# Substitutions in an antibody against tRNA 2-thiouridine synthesizing protein B

A helix-borne glutamate, with a methionine and a valine as neighbors, marks this site on tRNA 2-thiouridine synthesizing protein B from Tolumonas. The binder is an antibody Fv with a heavy chain (HC) and a light chain (LC), each numbered sequentially. All structures and outcomes here are computed predictions, with no measured affinities behind them.

Target sequence: MLHVISSSPFAQTTLQNCLEFMQSDDQLVLVQDAVIATAVDKWSSILGNREVYVLHEDLQARALKAKVGKIITMEGYVDLVVTYGSPLCW

Starting design: VH: EVQLVESGGGLIQPGGSLRLSCVVSGFTVSGSFMSWIRQAPGKGLEWVSVIDPNGRTYYADSVKGRFTISRDSSQNTLYLQMNSLRAEDTAVYYCARTSSRRNAWGQGTLVTVSS VL: DIQMTQSPSPLSASVGDRVTITCQASQDVNHIANWYQQKPGKAPKLLIHDAGKLQAGVPSRFSGSGSGTDFTFTISSLQPEDIATYYCQQHLDYPRTFGGGTKVEIK

The two are predicted to dock like this:
């Protein structure tokens, strides 16, 4: 299953709730304000070695550089949706 | 079967206008990243423009302000309106779906800009 | 704009040779670089996306690697049908710039 988080983990609990809900073979994409989770030490440690995708366009718009996660473009996000089906958006 | 068929190329004077069309079958233009890429005779590939599924458009600096990418969902067709054409716009113009897992190209249409 | 610099250009090799083409980006593009094959008179064909991911139906003799600014495309055993021009492309930022191309010929 594909999960999409759009809210900052500093503003909402949705990322934490999603991490508790998701199964080991689920995929996680961070978009919009959620991309900050890849750029700060606290959340970089929580995400760890988990395969987390982060939208390049949203990092660029916020002048952030990801410390963890795998960068994707919007085209890459569309490819994930084609592969895993419609996402569960938090 | 995926098919992309470009048309509308031809010979035009500098300063003229052309509209290229790309009729698509086998997938939906409006749900895809659709691009124009060009290749001058004997030269390499040059990215020209894209329209994304949300309708956002992006252009190479060399064509910005002169070219307009658009689409018609009802006819499943991609367009490139080319205005104020210059000799350096002479190229084969390819229509493409540029997503990584479903990349597909047409065979191109030639635009020649010459006095 | 991100510049993509390919080498060598051109390249001659014998059937069965290992062929290596390199591409250097002027800025960090992560792993988001593609490789296209263009045979004479034909439209380009995407062979590899995201540095090393092979497109469906592409022979396993083609491979790619790299990250950041340095990318490598390899044909492990050159075949006659591999005569083409090969282009790298960064797909991270707009404009999606291509390398200048490497024409591969059989000796």
């Amino acid at each position: 299953m594909l999960h999409v988080i759009s809210s900052s983990p500093f503003a909402q609990t949705t990322l934490q709730n999603c991490l508790e809900f998701m199964q080991s073979d689920d995929q996680l994409v961070l978009v919009q304000d959620a991309v900050i989770a890849t750029a700060v030490d606290k959340w970089s440690s929580i995400l760890g070695n988990r395969e987390v995708y982060v939208l390049h366009e949203d990092l660029q718009a916020r002048a952030l550089k990801a410390k963890v996660g795998k960068i994707i473009t919007m085209e890459g996000y569309v490819d994930l949706v084609v592969t895993y089906g419609s996402p569960l958006c938090w | 079967e995926v098919q992309l068929v470009e048309s509308g190329g031809g010979l035009i004077q500098p300063g003229g206008s052309l509209r290229l069309s790309c009729v698509v079958s086998g997938f939906t233009v409006s749900g895809s990243f659709m691009s124009w890429i060009r290749q001058a005779p004997g030269k390499g590939l040059e990215w020209v423009s894209v329209i994304d599924p949300n309708g956002r458009t992006y252009y190479a600096d060399s064509v910005k302000g002169r070219f307009t990418i658009s689409r018609d969902s009802s006819q499943n067709t991609l367009y490139l309106q080319m205005n104020s054409l210059r000799a350096e716009d002479t190229a084969v113009y390819y229509c493409a779906r540029t997503s990584s897992r479903r990349n597909a190209w047409g065979q191109g249409t030639l635009v020649t800009v010459s006095s | 704009d991100i510049q993509m610099t390919q080498s060598p250009s051109p390249l001659s090799a014998s059937v069965g040779d290992r062929v290596t083409i390199t591409c250097q980006a002027s800025q960090d593009v992560n792993h988001i670089a593609n490789w296209y094959q263009q045979k004479p008179g034909k439209a380009p064909k995407l062979l590899i996306h995201d540095a090393g991911k092979l497109q469906a139906g592409v022979p396993s003799r083609f491979s790619g690697s790299g990250s950041g600014t340095d990318f490598t495309f390899t044909i492990s055993s050159l075949q006659p049908e591999d005569i083409a021009t090969y282009y790298c492309q960064q797909h991270l930022d707009y404009p999606r710039t291509f390398g200048g191309g490497t024409k591969v010929e059989i000796k």

Binder residues carry an HC or LC label, and unlabelled residues belong to the target. At the start, the glutamate, Glu75, forms a salt bridge with LC Arg96 and a hydrogen bond with LC Tyr94, while HC Phe33 rests against Met74, Glu75 and Val78. CDR-H3 meets Asp79, Val82 and Thr83, and CDR-L1 lies along Lys70, Ile71 and Thr73.

## Trial 1: HC Val29Ile

What does an extra carbon do at this CDR-H1 position?

Prediction: HC Val29Ile ranks about level with the starting design and is not kept. Neither side chain makes lasting contact with the target. Elsewhere, LC Ile32 loses its packing against Thr73 at no evident cost.

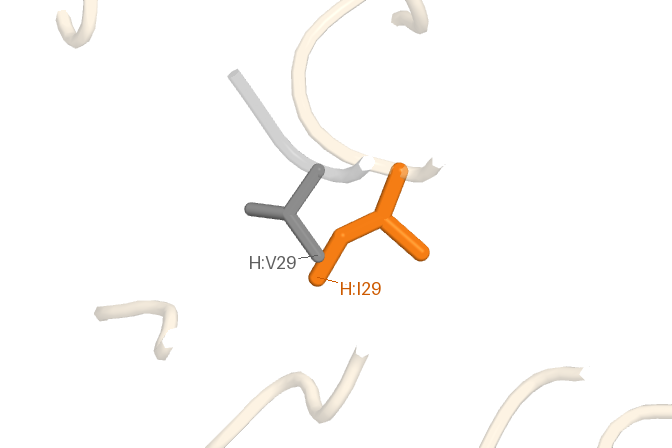
HC Val29Ile, with the old side chain gray and the new one orange; target residues, blue in other close-ups, are too distant to appear. These views use one predicted model apiece and draw its polar contacts as dashes; the text follows the consensus of the predictions, so the two can differ.

## Trial 2: LC His31Asn

How does asparagine compare with histidine in CDR-L1?

Prediction: LC His31Asn is predicted to be harmless but no help, so the starting design stays. Histidine lies against Lys70 and hydrogen-bonds to the Ile71 backbone, whereas asparagine holds no steady contact. LC Ile32 also loses its packing with Ile71 and Thr73, which suggests that these contacts contribute little net benefit.

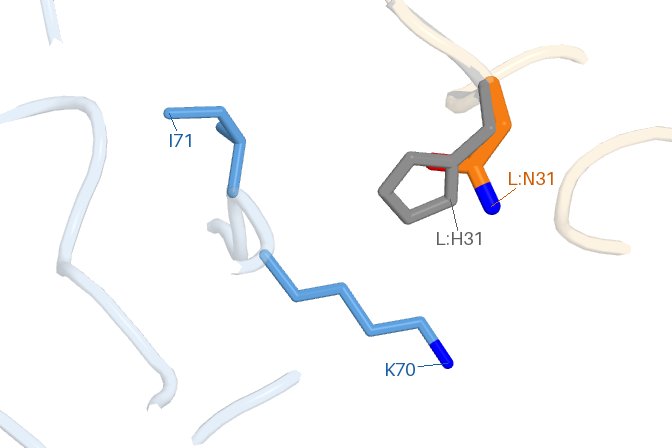
LC His31Asn beside target Lys70 and Ile71.

## Trial 3: LC His31Asp

What happens with aspartate at the same position?

Prediction: LC His31Asp is favored by the calculation and becomes the running best. A salt bridge to Lys70 replaces the histidine's contacts, and LC Asp50 also gains a bridge to that lysine. Since the similarly sized but neutral asparagine brings no gain, negative charge is the likely reason.

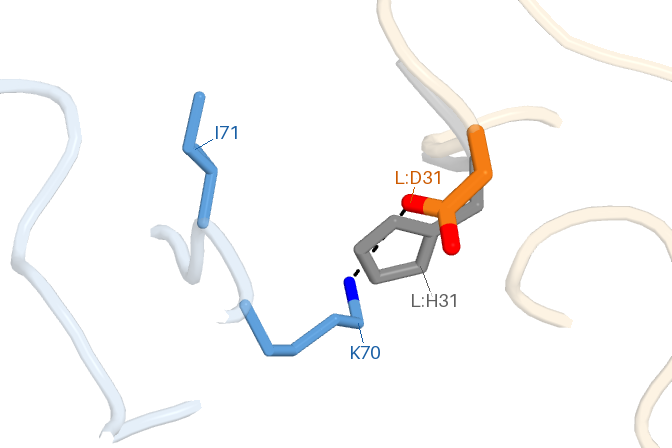
LC His31Asp beside target Lys70 and Ile71.

## Trial 4: LC Ile32Leu

Does it matter where the next CDR-L1 side chain branches?

Prediction: With LC Ile32Leu, predicted affinity is higher, and the substitution is carried forward. Isoleucine packs against Ile71 and Thr73, while leucine only brushes them and Lys70. LC Asp31 gains packing against Lys70, and LC His91 loses a hydrogen bond to Glu75. Leucine's own contacts do not explain the gain, though it may let the neighboring aspartate settle better.

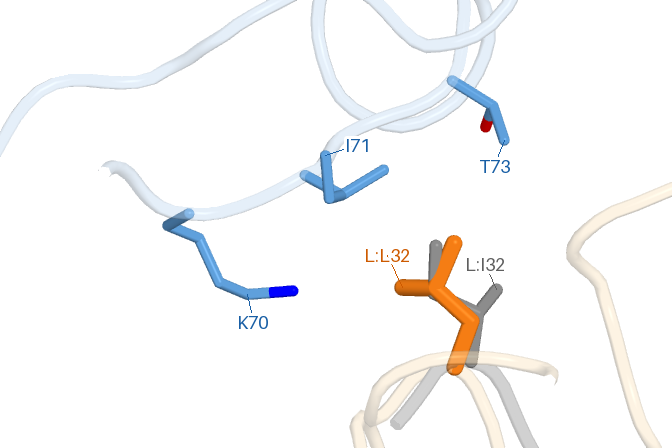
LC Ile32Leu with target Lys70, Ile71 and Thr73.

## Trial 5: HC Thr98Ser + HC Asn103Pro

What follows from a smaller hydroxyl side chain and a proline in CDR-H3?

Prediction: HC Thr98Ser + HC Asn103Pro ranks higher, and both join the running best. Threonine's hydrogen bond to Glu75 gives way to a glancing contact from serine, while LC Tyr94 regains its hydrogen bond to that glutamate. HC position 103 has no steady target contact before or after. Proline may stiffen the loop, but neither substitution can be credited separately.

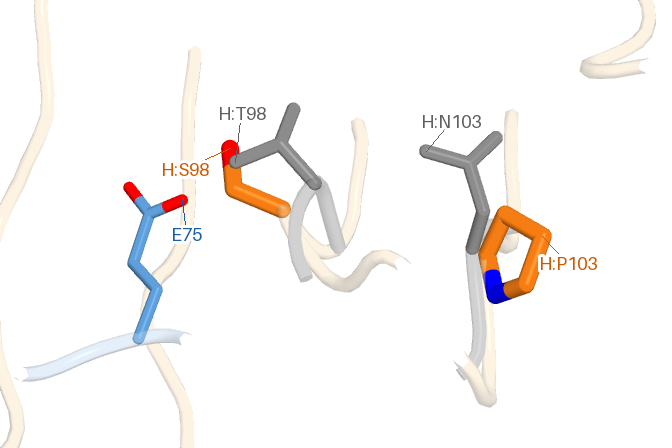
HC Thr98Ser + HC Asn103Pro with target Glu75.

## Trial 6: HC Ser98His

How does a ring fare in place of that serine?

Prediction: The predicted effect of HC Ser98His is negative, so serine stays. Histidine presses against Glu75, which serine only grazes, but Asp79 loses its hydrogen bond from the HC Arg101 backbone and its salt bridge with HC Arg102. The added bulk probably disturbs how the loop sits on the helix.

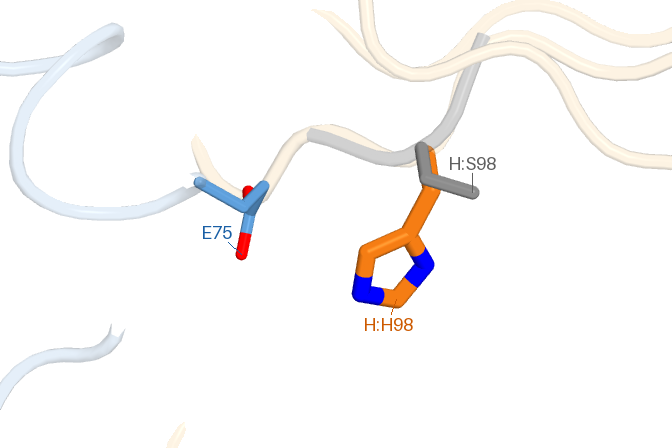
HC Ser98His next to target Glu75.

## Trial 7: HC Arg101Leu

What if this CDR-H3 arginine becomes nonpolar?

Prediction: HC Arg101Leu leaves predicted affinity about the same and is not adopted. Leucine preserves the backbone hydrogen bond and packing with Asp79. The hydrogen bond to Thr83 disappears, as does the bridge from HC Arg102 to Asp79, so both seem dispensable in this setting.

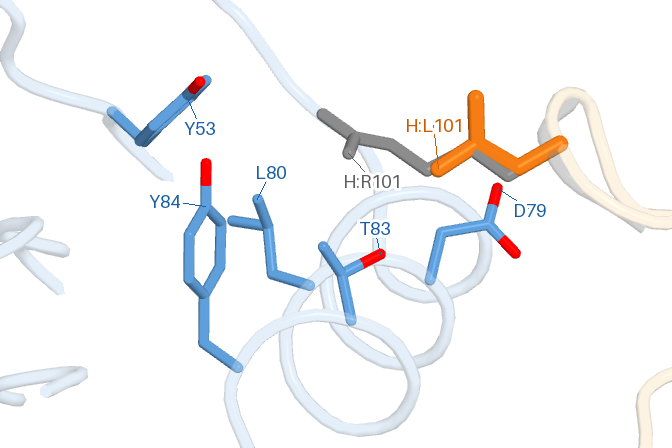
HC Arg101Leu among target Tyr53, Asp79, Leu80, Thr83 and Tyr84.

## Trial 8: HC Phe33Gly + LC Leu32Val

What comes of removing a CDR-H1 ring while shortening a CDR-L1 side chain?

Prediction: HC Phe33Gly + LC Leu32Val is strongly disfavored by the calculation, and neither is kept. Glycine cannot replace the ring's packing on Met74, Glu75 and Val78, and valine only skims Thr73. The binder shifts, and HC Ser98 now packs against Glu75. HC Arg102 loses its bridge to Asp79, LC Asn30 its packing on Ile71, and LC Asp31 its packing on Lys70. Uncovering the hydrophobic patch is a plausible cause, but valine may share the blame.

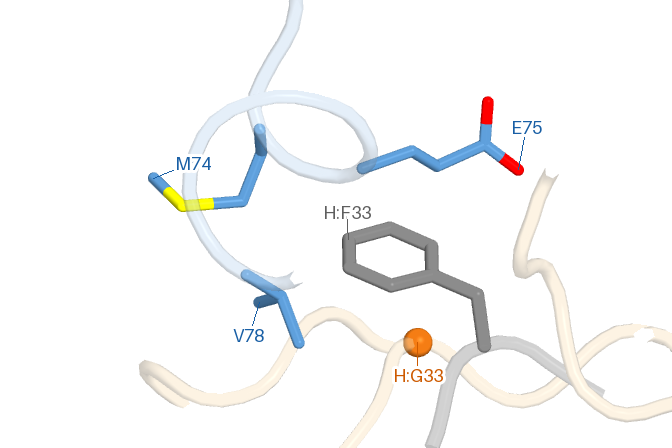
HC Phe33Gly facing target Met74, Glu75 and Val78.

## Trial 9: HC Ser32Ala

Does removing a hydroxyl from CDR-H1 change the ranking?

Prediction: The predicted effect of HC Ser32Ala is neutral, and the running best stands. Neither residue steadily engages the target. The HC Arg101 backbone loses its hydrogen bond to Asp79 without a clear penalty, so that loss alone probably does not explain trial 6.

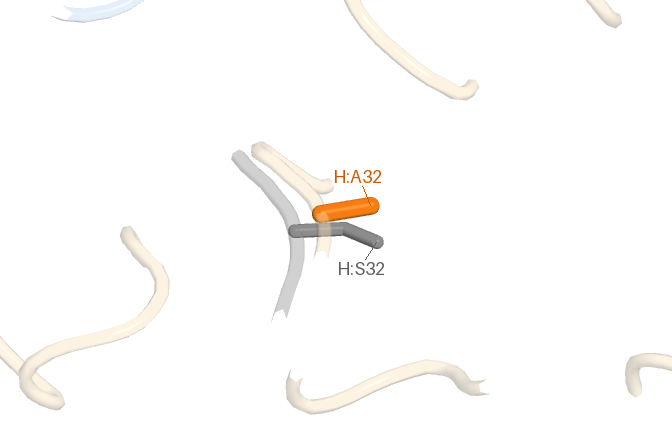
HC Ser32Ala, with no target residue near enough to draw.

## Trial 10: LC Leu32Phe

How does an aromatic side chain do at this CDR-L1 position?

Prediction: LC Leu32Phe ranks far lower and is dropped. The ring packs against Ile71, Ile72 and Thr73, where leucine makes only light contact with the target. However, Lys70 loses its packing with LC Asp31 and its bridge with LC Asp50, and Asp79 loses its bridge with HC Arg102. The ring appears to make room for itself at the expense of the charged pairs.

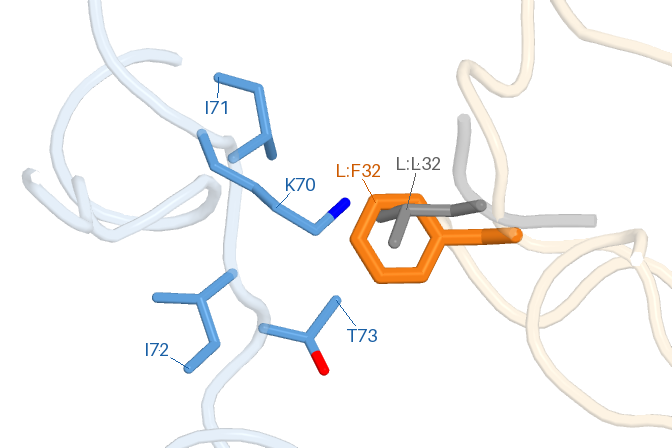
LC Leu32Phe with target Lys70, Ile71, Ile72 and Thr73.

## Trial 11: LC Asp50Gln + LC Arg96Val

What happens when charged residues in CDR-L2 and CDR-L3 turn neutral?

Prediction: LC Asp50Gln + LC Arg96Val is predicted to be harmful, so both charges stay. Glutamine hardly reaches Lys70, aspartate's salt-bridge partner, and valine gives up arginine's bridge to Glu75. LC Tyr94 loses its hydrogen bond to Glu75 too. The HC Ser99 backbone gains one, and LC Lys53 no longer sits near the like-charged Lys70, but these apparently fail to compensate. The cost of each substitution alone is unknown.

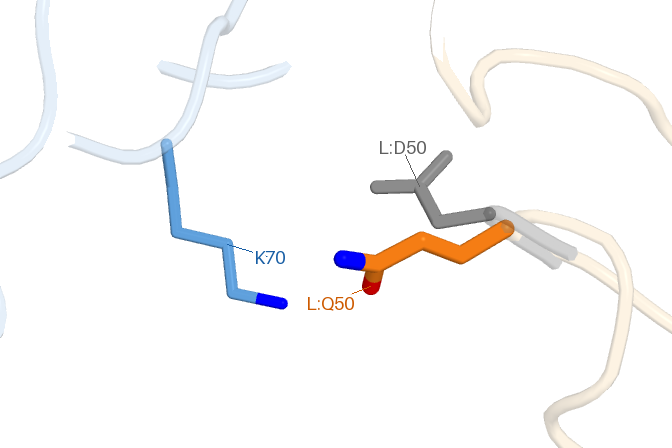
LC Asp50Gln near target Lys70.

## Trial 12: HC Arg101Ser + LC Asp31Glu

What is the effect of a shorter side chain in CDR-H3 and a longer acid in CDR-L1?

Prediction: Predicted affinity is lower for HC Arg101Ser + LC Asp31Glu, and the pair is set aside. Serine hydrogen-bonds to Asp79 but lacks arginine's packing there and its bond to Thr83. Glutamate keeps aspartate's charge yet merely grazes Lys70, with no salt bridge. LC Asp50 also loses its bridge to Lys70, and LC Tyr94 its bond to Glu75. The longer acid may fit poorly, although serine could also contribute.

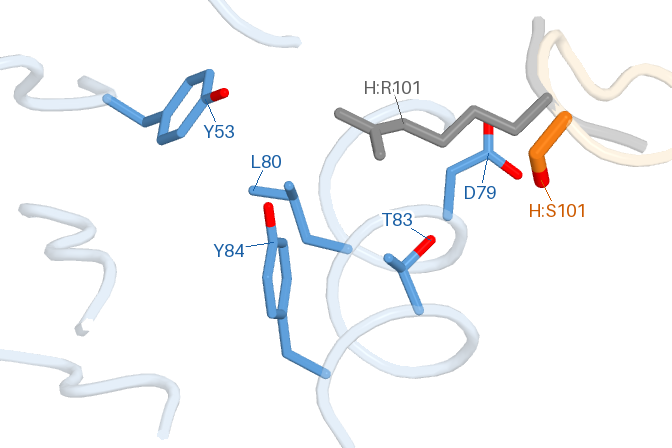
HC Arg101Ser among target Tyr53, Asp79, Leu80, Thr83 and Tyr84.

## Trial 13: LC Leu32Glu

What does another acid do beside LC Asp31?

Prediction: The predicted effect of LC Leu32Glu is strongly negative, and leucine remains. Glutamate brushes Ile71, Ile72 and Thr73, much as leucine brushes Lys70, Ile71 and Thr73, so the contacts explain little. One possibility is the cost of drawing an unpaired charge out of water next to nonpolar residues.

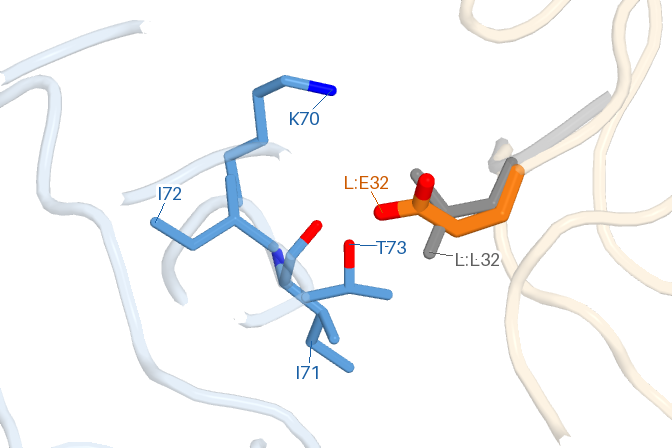
LC Leu32Glu with target Lys70, Ile71, Ile72 and Thr73.

## Trial 14: HC Ser100Thr + HC Arg102Tyr

How do threonine and tyrosine fare where CDR-H3 meets the helix?

Prediction: HC Ser100Thr + HC Arg102Tyr is predicted to be helpful and becomes the running best. Threonine retains serine's backbone hydrogen bond to Asp79. Tyrosine gives up arginine's salt bridge to Asp79, but packs against that residue as well as Val82 and hydrogen-bonds to Thr83. LC Leu32 also settles against Ile71. A hydroxyl-tipped ring plausibly suits this partly polar surface, though its effect is not separated from threonine's.

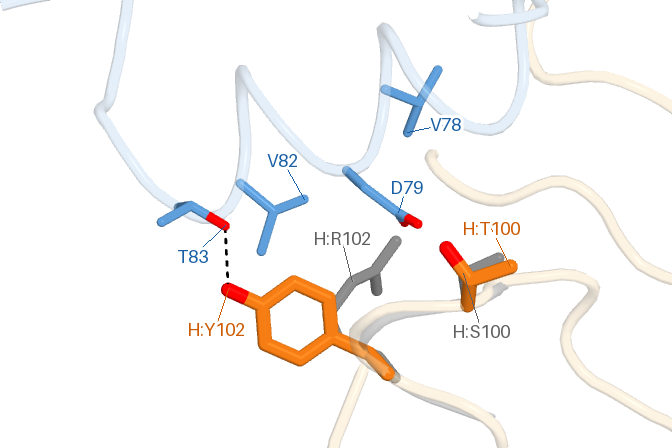
HC Ser100Thr + HC Arg102Tyr with target Val78, Asp79, Val82 and Thr83.

## Trial 15: HC Arg101Leu

How does leucine compare with arginine between these new neighbors?

Prediction: HC Arg101Leu again ranks about the same, and arginine is retained. The backbone hydrogen bond and packing with Asp79 persist, the bond to Thr83 goes, and HC Thr100 gains a hydrogen bond to Asp79. Positive charge seems unnecessary at this position.

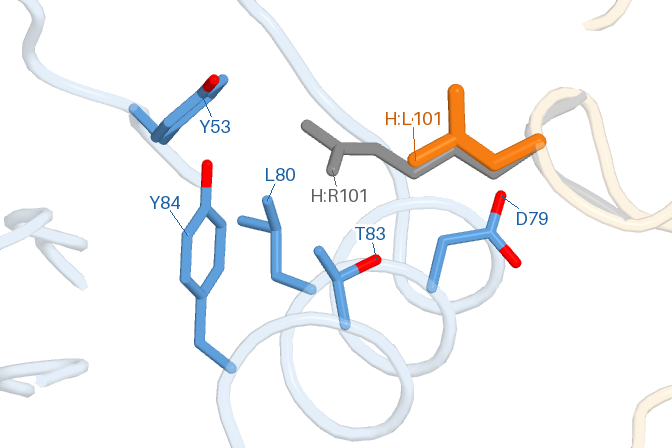
HC Arg101Leu with target Tyr53, Asp79, Leu80, Thr83 and Tyr84.

## The resulting design and what the target wants

The overall best is the design from trial 14, which ranks far higher than the start and has a confidently predicted interface. It carries HC Thr98Ser + HC Ser100Thr + HC Arg102Tyr + HC Asn103Pro + LC His31Asp + LC Ile32Leu.

Final design: VH: EVQLVESGGGLIQPGGSLRLSCVVSGFTVSGSFMSWIRQAPGKGLEWVSVIDPNGRTYYADSVKGRFTISRDSSQNTLYLQMNSLRAEDTAVYYCARSSTRYPAWGQGTLVTVSS VL: DIQMTQSPSPLSASVGDRVTITCQASQDVNDLANWYQQKPGKAPKLLIHDAGKLQAGVPSRFSGSGSGTDFTFTISSLQPEDIATYYCQQHLDYPRTFGGGTKVEIK

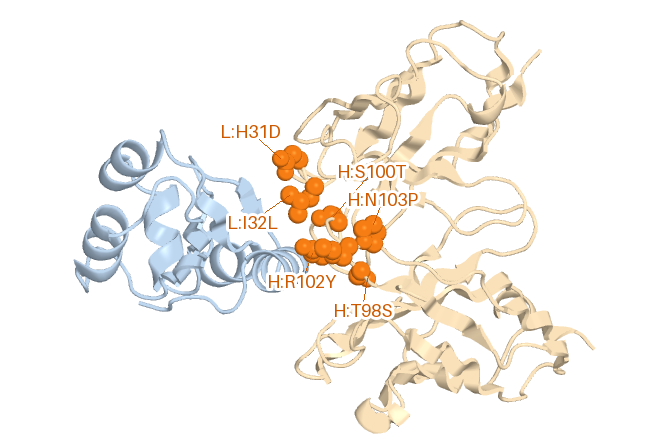
The whole final complex, with the target pale blue, the binder pale orange and side chains that differ from the start as orange spheres.

Around Lys70, the predictions favor short acids, LC Asp31 and LC Asp50, with a medium-sized aliphatic leucine at LC position 32. Around Glu75, they favor keeping LC Arg96 and LC Tyr94 as polar partners and the HC Phe33 ring over Met74 and Val78. Along Asp79, Val82 and Thr83, they favor a CDR-H3 that offers backbone hydrogen bonds and the HC Tyr102 ring, together with HC Ser98, HC Thr100 and HC Pro103. HC position 101 accepts arginine or leucine. Several of these preferences rest on paired substitutions or on contacts alone, and the gains from LC Asp31 and LC Leu32 are the ones seen in isolation.

The predictions argue against phenylalanine or glutamate at LC position 32, histidine at HC position 98, and combinations that strip away the HC Phe33 ring or the salt bridges to Lys70 and Glu75. They favor added packing where it leaves the surrounding polar network largely intact.